# Mutating an antibody Fv against a bacterial DUF1080 protein

The starting design was an antibody Fv set against the loops of a bacterial DUF1080 domain-containing protein.

Target: MELYSKSRIEGSFKGWTGRGTYELVNGQIWVQTNYKYKYSHSFQPLTQIWKNGSRFFLGVEGMKDKIEVRRTPTDYQSPHIN

Starting design: VH: QVQLVESGGGVVQPGRSLRLSCAASGFTFSSHFMHWVRQTPDRGLEWVAIIFANGATKFYADSVKGRFTISRDNYKNTLYLQMNSLRAEDTAVYFCARANFDDDDYQYIDYWGQGTLVTVSS VL: DIQMTQSPSTLSASVGDRVTITCRASQSIDDELAWYQQKPGKAPKLLIYKASTLYTGVPSRFSGSGSGTEFTLTISGLQPDDFVTYYCLQNYQNLTFGQGTKVEIK

Residues are numbered sequentially along each chain, not by an antibody scheme. All structures and effects on binding described here came from computer prediction, not from experiment.

The Fv sat mainly on two target tyrosines. Target Y35 lay against VH I50, F52 and F59 and VL L95, and hydrogen-bonded to VH Q107. Target Y37 met VH F33, F52 and F101 and hydrogen-bonded to VH D105. VH F59 also covered target Q32 to N34, while VL N94 hydrogen-bonded to target N34 and the Y35 backbone. Farther out, VH T57 bonded to the backbone of target G18, and VL E32 formed a salt bridge with target K38.

## 1. VH F52→Y

VH F52→Y was expected to enhance affinity. This CDR-H2 ring kept its packing on target Y35 and Y37 and now reached G18 too, although VH Q107 lost its hydrogen bond to target Y35. The added hydroxyl probably extended the contact without disturbing the aromatic fit. This design became the parent sequence.

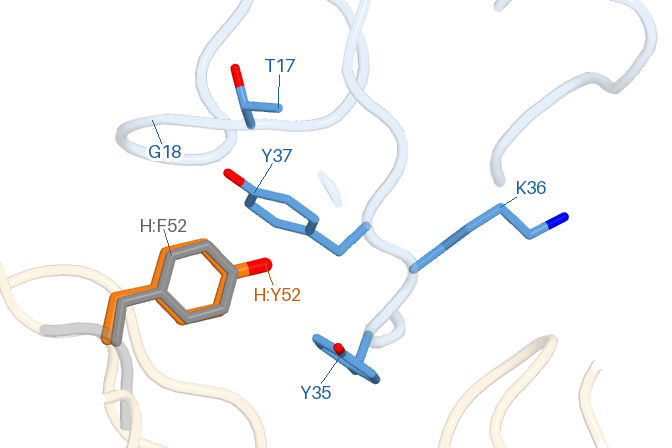
VH F52→Y near target G18, Y35 and Y37, with the old side chain in gray, the new one in orange and target residues in blue. Only one of the repeated predictions is pictured each time, with dashes for its possible hydrogen bonds; the text follows the consensus of the predictions, so the two can differ.

## 2. VH Q107→E + VL Q93→N

Together, VH Q107→E + VL Q93→N raised the expected affinity. In CDR-H3, the glutamine had rested on target Y37, whereas the glutamate packed on Y35 and hydrogen-bonded to it, as suits a carboxylate facing a tyrosine hydroxyl. VL 93, in CDR-L3, only grazed target N34 to K36 in either form. The mutations were not tested separately, and both entered the parent sequence.

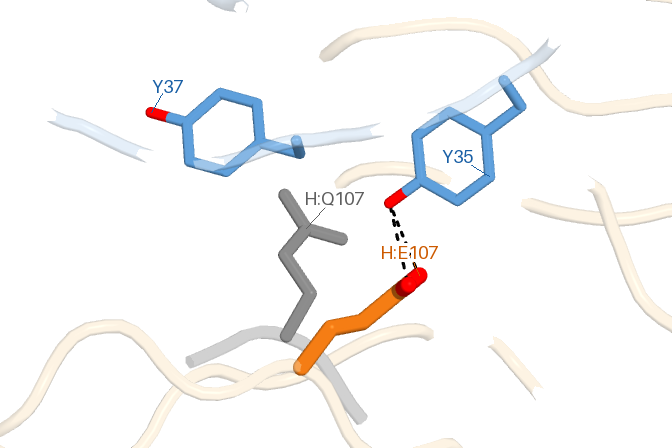
VH Q107→E with target Y35 and Y37.

## 3. VH F59→M + VH D105→T

A large reduction in affinity was expected from VH F59→M + VH D105→T. No reliable binding pose emerged. In the parent, the CDR-H2 phenylalanine had spanned target Q32 to Y35, while the CDR-H3 aspartate just brushed Y39. A flexible methionine may be a poor substitute for that broad ring, but either mutation could have been responsible. Neither was kept.

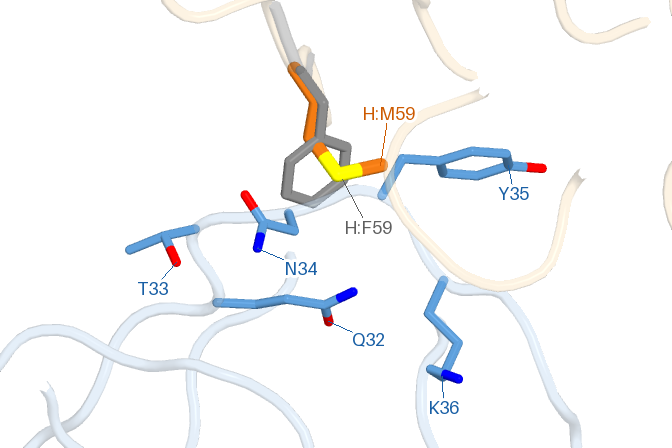
VH F59→M laid onto the parent's pose, beside target Q32 to K36.

## 4. VH A56→G

VH A56→G left the expected affinity essentially unchanged. The CDR-H2 alanine had made only glancing contact with target R19, and glycine made no consistent contact, so the methyl group apparently mattered little. The parent sequence kept alanine.

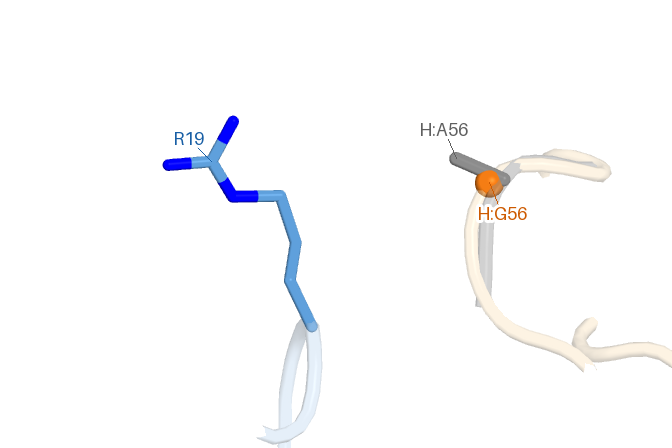
VH A56→G next to target R19.

## 5. VL N94→V

With VL N94→V, affinity was expected to fall sharply. Valine preserved the main-chain hydrogen bond from CDR-L3 to target Y35, but lost the other bond to that backbone, along with the packing and hydrogen bond to N34. A new bond from VH K65 to target N34 did not compensate. The site seemed to need the amide's hydrogen bonding, so asparagine stayed.

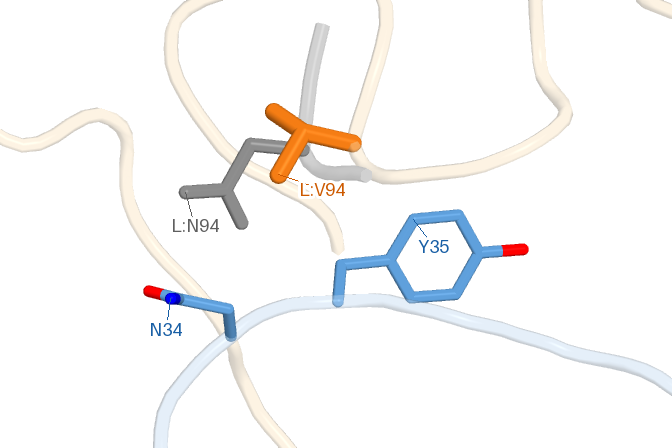
VL N94→V with target N34 and Y35.

## 6. VH F33→V + VH F59→Y

VH F33→V + VH F59→Y was expected to reduce affinity greatly, and the complex could not be modelled with confidence. The mutations altered both the CDR-H1 ring on target Y37 and the CDR-H2 ring over Q32 to Y35. Valine may have been too short, or the new hydroxyl hard to accommodate. Both were discarded.

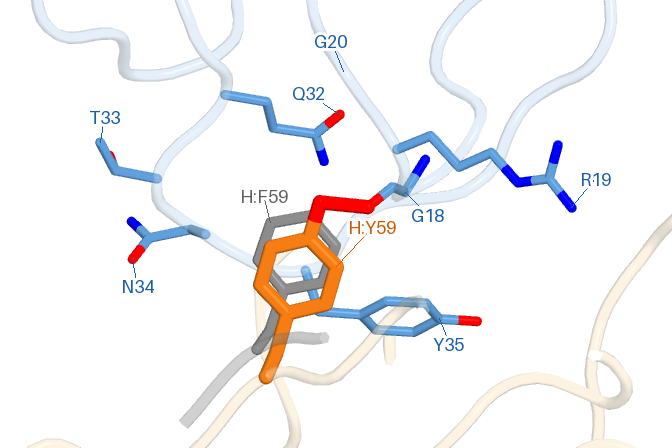
VH F59→Y near target G18 to G20 and Q32 to Y35.

## 7. VH F59→Y + VL N93→E

Expected affinity dropped steeply with VH F59→Y + VL N93→E, which also lacked a trustworthy pose. VL N93 had only skimmed target N34 to K36, though adding a charge there need not be harmless. Suspicion fell more on VH 59, changed in each design that had so far lost its pose, but never alone. The parent sequence stood.

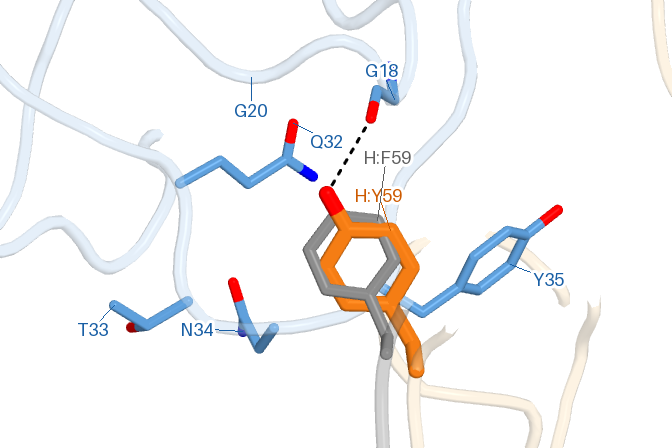
VH F59→Y with target G18, G20 and Q32 to Y35.

## 8. VH D105→I

VH D105→I was expected to reduce affinity severely. Where aspartate had scarcely reached target Y39, isoleucine packed on it and made a main-chain hydrogen bond, and VH E107 gained packing on target Y37. However, the hydrogen bonds from VH T57 to target G18 and from VL N94 to target N34 disappeared. The closer local fit may have pulled the Fv away from those anchors, and the mutation was dropped.

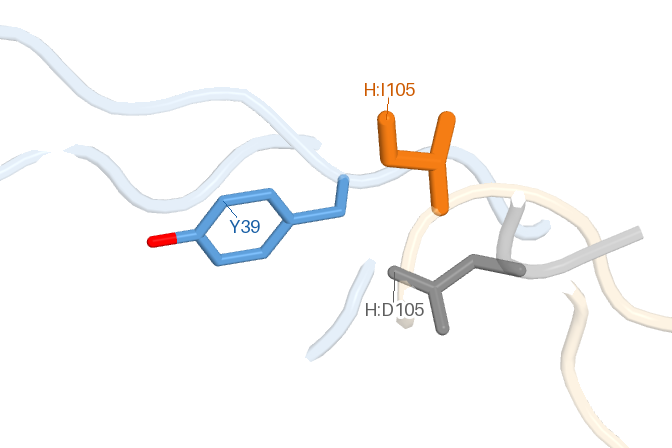
VH D105→I beside target Y39.

## 9. VH F33→G + VH T57→L

The pair VH F33→G + VH T57→L brought a major reduction in expected affinity. Glycine gave up the packing on target Y37. Leucine, in CDR-H2, lay on target R19 and G20 but had no hydroxyl to replace threonine's bond to the G18 backbone. Either loss could have outweighed the new packing of VH H35 on target Y35. Neither mutation was retained.

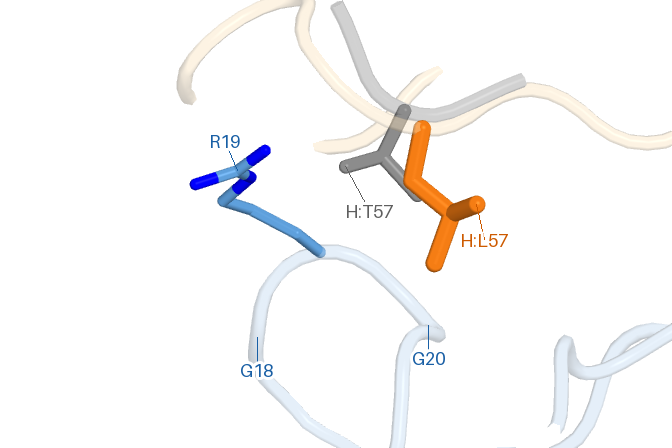
VH T57→L against target G18, R19 and G20.

## 10. VH F101→R + VL Y92→N

Enhanced affinity was expected for VH F101→R + VL Y92→N. In CDR-L3, asparagine kept the backbone hydrogen bond to target K36 and added one through its side chain. The CDR-H3 arginine had much less contact with target Y37 than phenylalanine had. VH E107 traded its contacts with target Y35 for packing on Y37, and VH W47 also left Y35. The K36 bond was a plausible but unproven source of the gain. Both mutations joined the parent sequence.

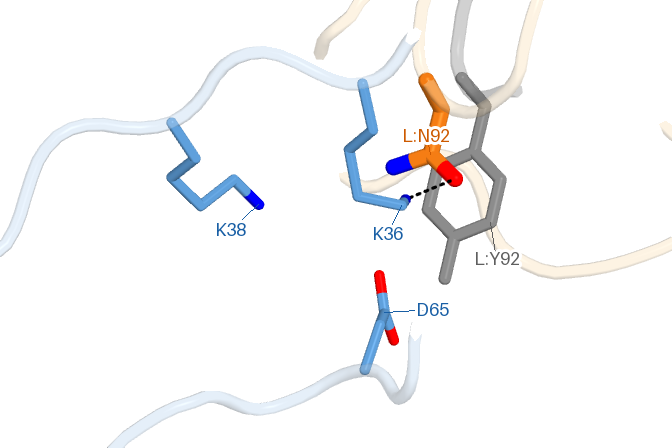
VL Y92→N with target K36, K38 and D65.

## 11. VH H32→Y + VH A53→S

VH H32→Y + VH A53→S was expected to enhance affinity. Neither position, in CDR-H1 and CDR-H2 respectively, touched the target consistently before or after, so any effect was presumably indirect, perhaps through loop shape. CDR-H3 gained hydrogen bonds from VH R101 to target Y35, from the VH D104 backbone to target K38, and from VH D105 to the target Y39 backbone. Packing was lost between VH Y52 and target G18, and between VH E107 and target Y37. This became the parent sequence.

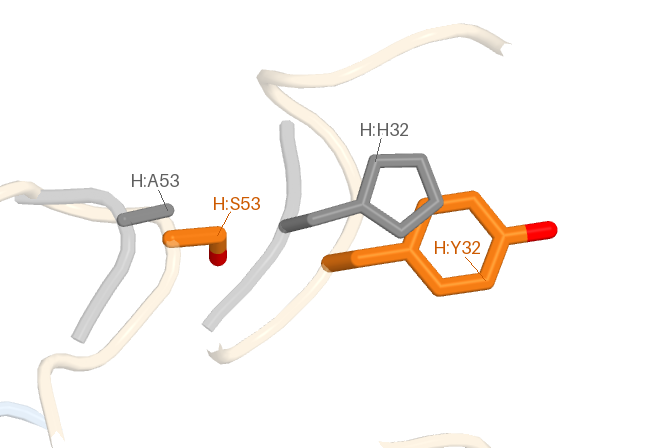
VH H32→Y + VH A53→S, with no target residue near enough to draw.

## 12. VH F33→W + VH D105→L

Affinity was expected to be much lower with VH F33→W + VH D105→L. Tryptophan still packed on target Y37. Leucine lay on target Y37 and Y39, replacing aspartate's bond to the Y39 backbone with one from its own backbone to Y37. Despite gains that included a salt bridge from VL D30 to target K38, VH Y52 left target Y37, and VH T57 and R101 lost their hydrogen bonds. The bulkier residues may have displaced the Fv, and both were set aside.

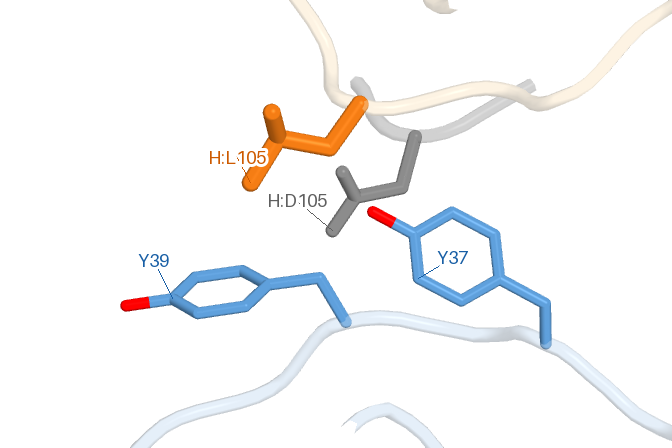
VH D105→L with target Y37 and Y39, the parent laid onto the new pose.

## 13. VH N54→D + VH R101→T

VH N54→D + VH R101→T was expected to reduce affinity substantially. Threonine still packed on target Y37 but lacked arginine's bond to Y35, probably for want of reach. In CDR-H2, VH 54 remained marginal near target R19 and no longer brushed G18. VH T57 and D104 lost their hydrogen bonds and VH Y52 its packing on target Y37, although VL N92 gained a bond to target D65. The pair was not carried forward.

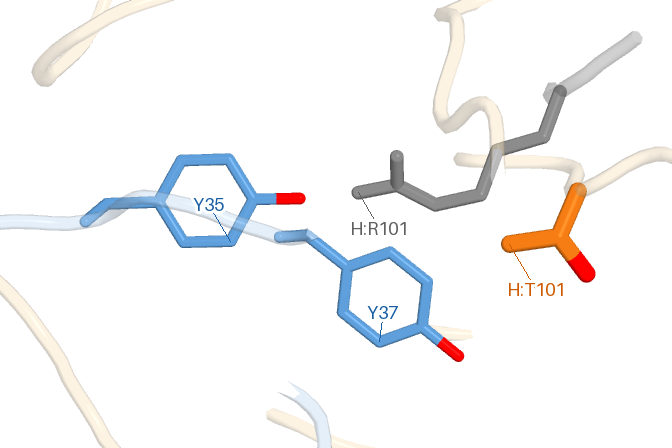
VH R101→T with target Y35 and Y37.

## 14. VL N93→F

Lower affinity was expected from VL N93→F. Asparagine had only lightly touched target N34 and Y35, whereas phenylalanine packed on N34. The contacts did not explain the decline, and the parent sequence was retained.

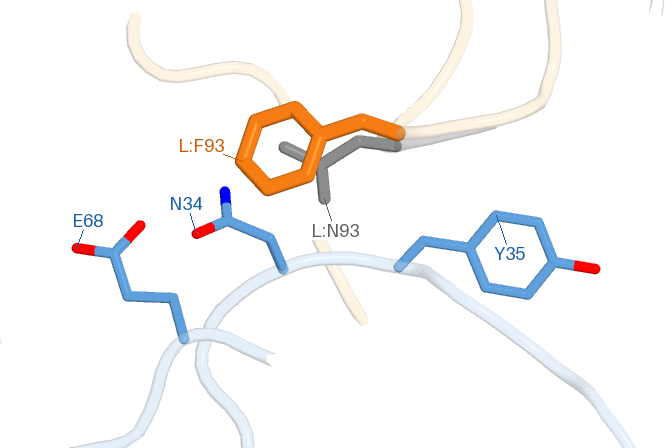
VL N93→F near target N34, Y35 and E68.

## 15. VH D105→N + VL N94→L

For VH D105→N + VL N94→L, the expected reduction in affinity was large, and no dependable pose was found. The design removed the charge from a residue contacting target Y37 and Y39, and the amide that bonded to the Y35 backbone. The latter echoed design 5, though the two effects could not be separated. Neither mutation was adopted.

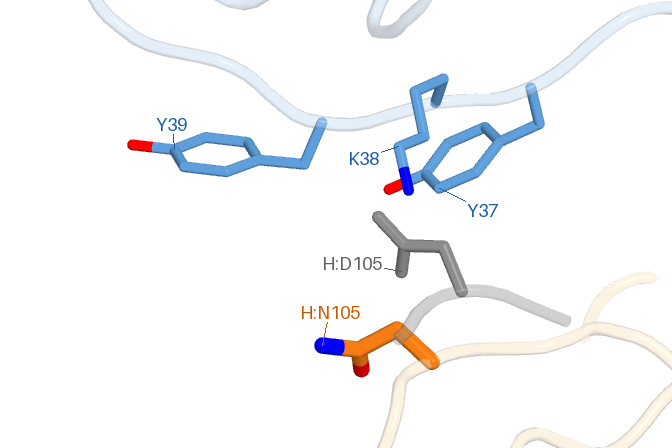
VH D105→N laid onto the parent's pose, beside target Y37, K38 and Y39.

## What this target wants from a binder

Design 11 was the best overall, with a confidently modelled interface and a far higher expected affinity than the start. It carried VH H32→Y + F52→Y + A53→S + F101→R + Q107→E and VL Y92→N + Q93→N.

Final design: VH: QVQLVESGGGVVQPGRSLRLSCAASGFTFSSYFMHWVRQTPDRGLEWVAIIYSNGATKFYADSVKGRFTISRDNYKNTLYLQMNSLRAEDTAVYFCARANRDDDDYEYIDYWGQGTLVTVSS VL: DIQMTQSPSTLSASVGDRVTITCRASQSIDDELAWYQQKPGKAPKLLIYKASTLYTGVPSRFSGSGSGTEFTLTISGLQPDDFVTYYCLQNNNNLTFGQGTKVEIK

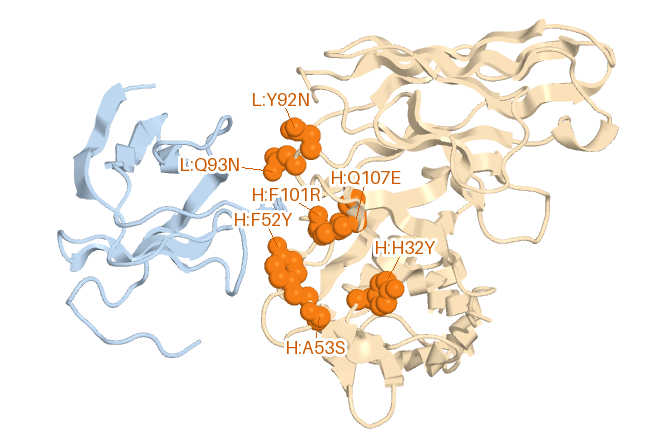
The whole final complex, with the target in pale blue, the Fv in pale orange and side chains that differ from the start as orange spheres.

The predictions favored aromatic and aliphatic packing around target Y35 and Y37, supplied by VH F33, I50, Y52 and F59 and VL L95. Tyrosine was preferred at VH 52. Every design that replaced VH F33 or F59 fared much worse, though each carried a second mutation.

Around that core, the predictions favored polar side chains: VH R101 and E107 reaching target Y35, VH T57 and D105 bonding to the target backbone at G18 and Y39, and VL N92 and N94 holding target K36 and the Y35 backbone. VL D30 added a salt bridge to target K64, while VL E32 sat near the like-charged target D65, a possible repulsion left untested.

The predictions argued against hydrophobic replacements at VL 93, VL 94 and VH 105. At VL 93 and VH 105, these lowered the expected affinity even while adding local packing, so a new contact was best judged by what happened to the whole interface.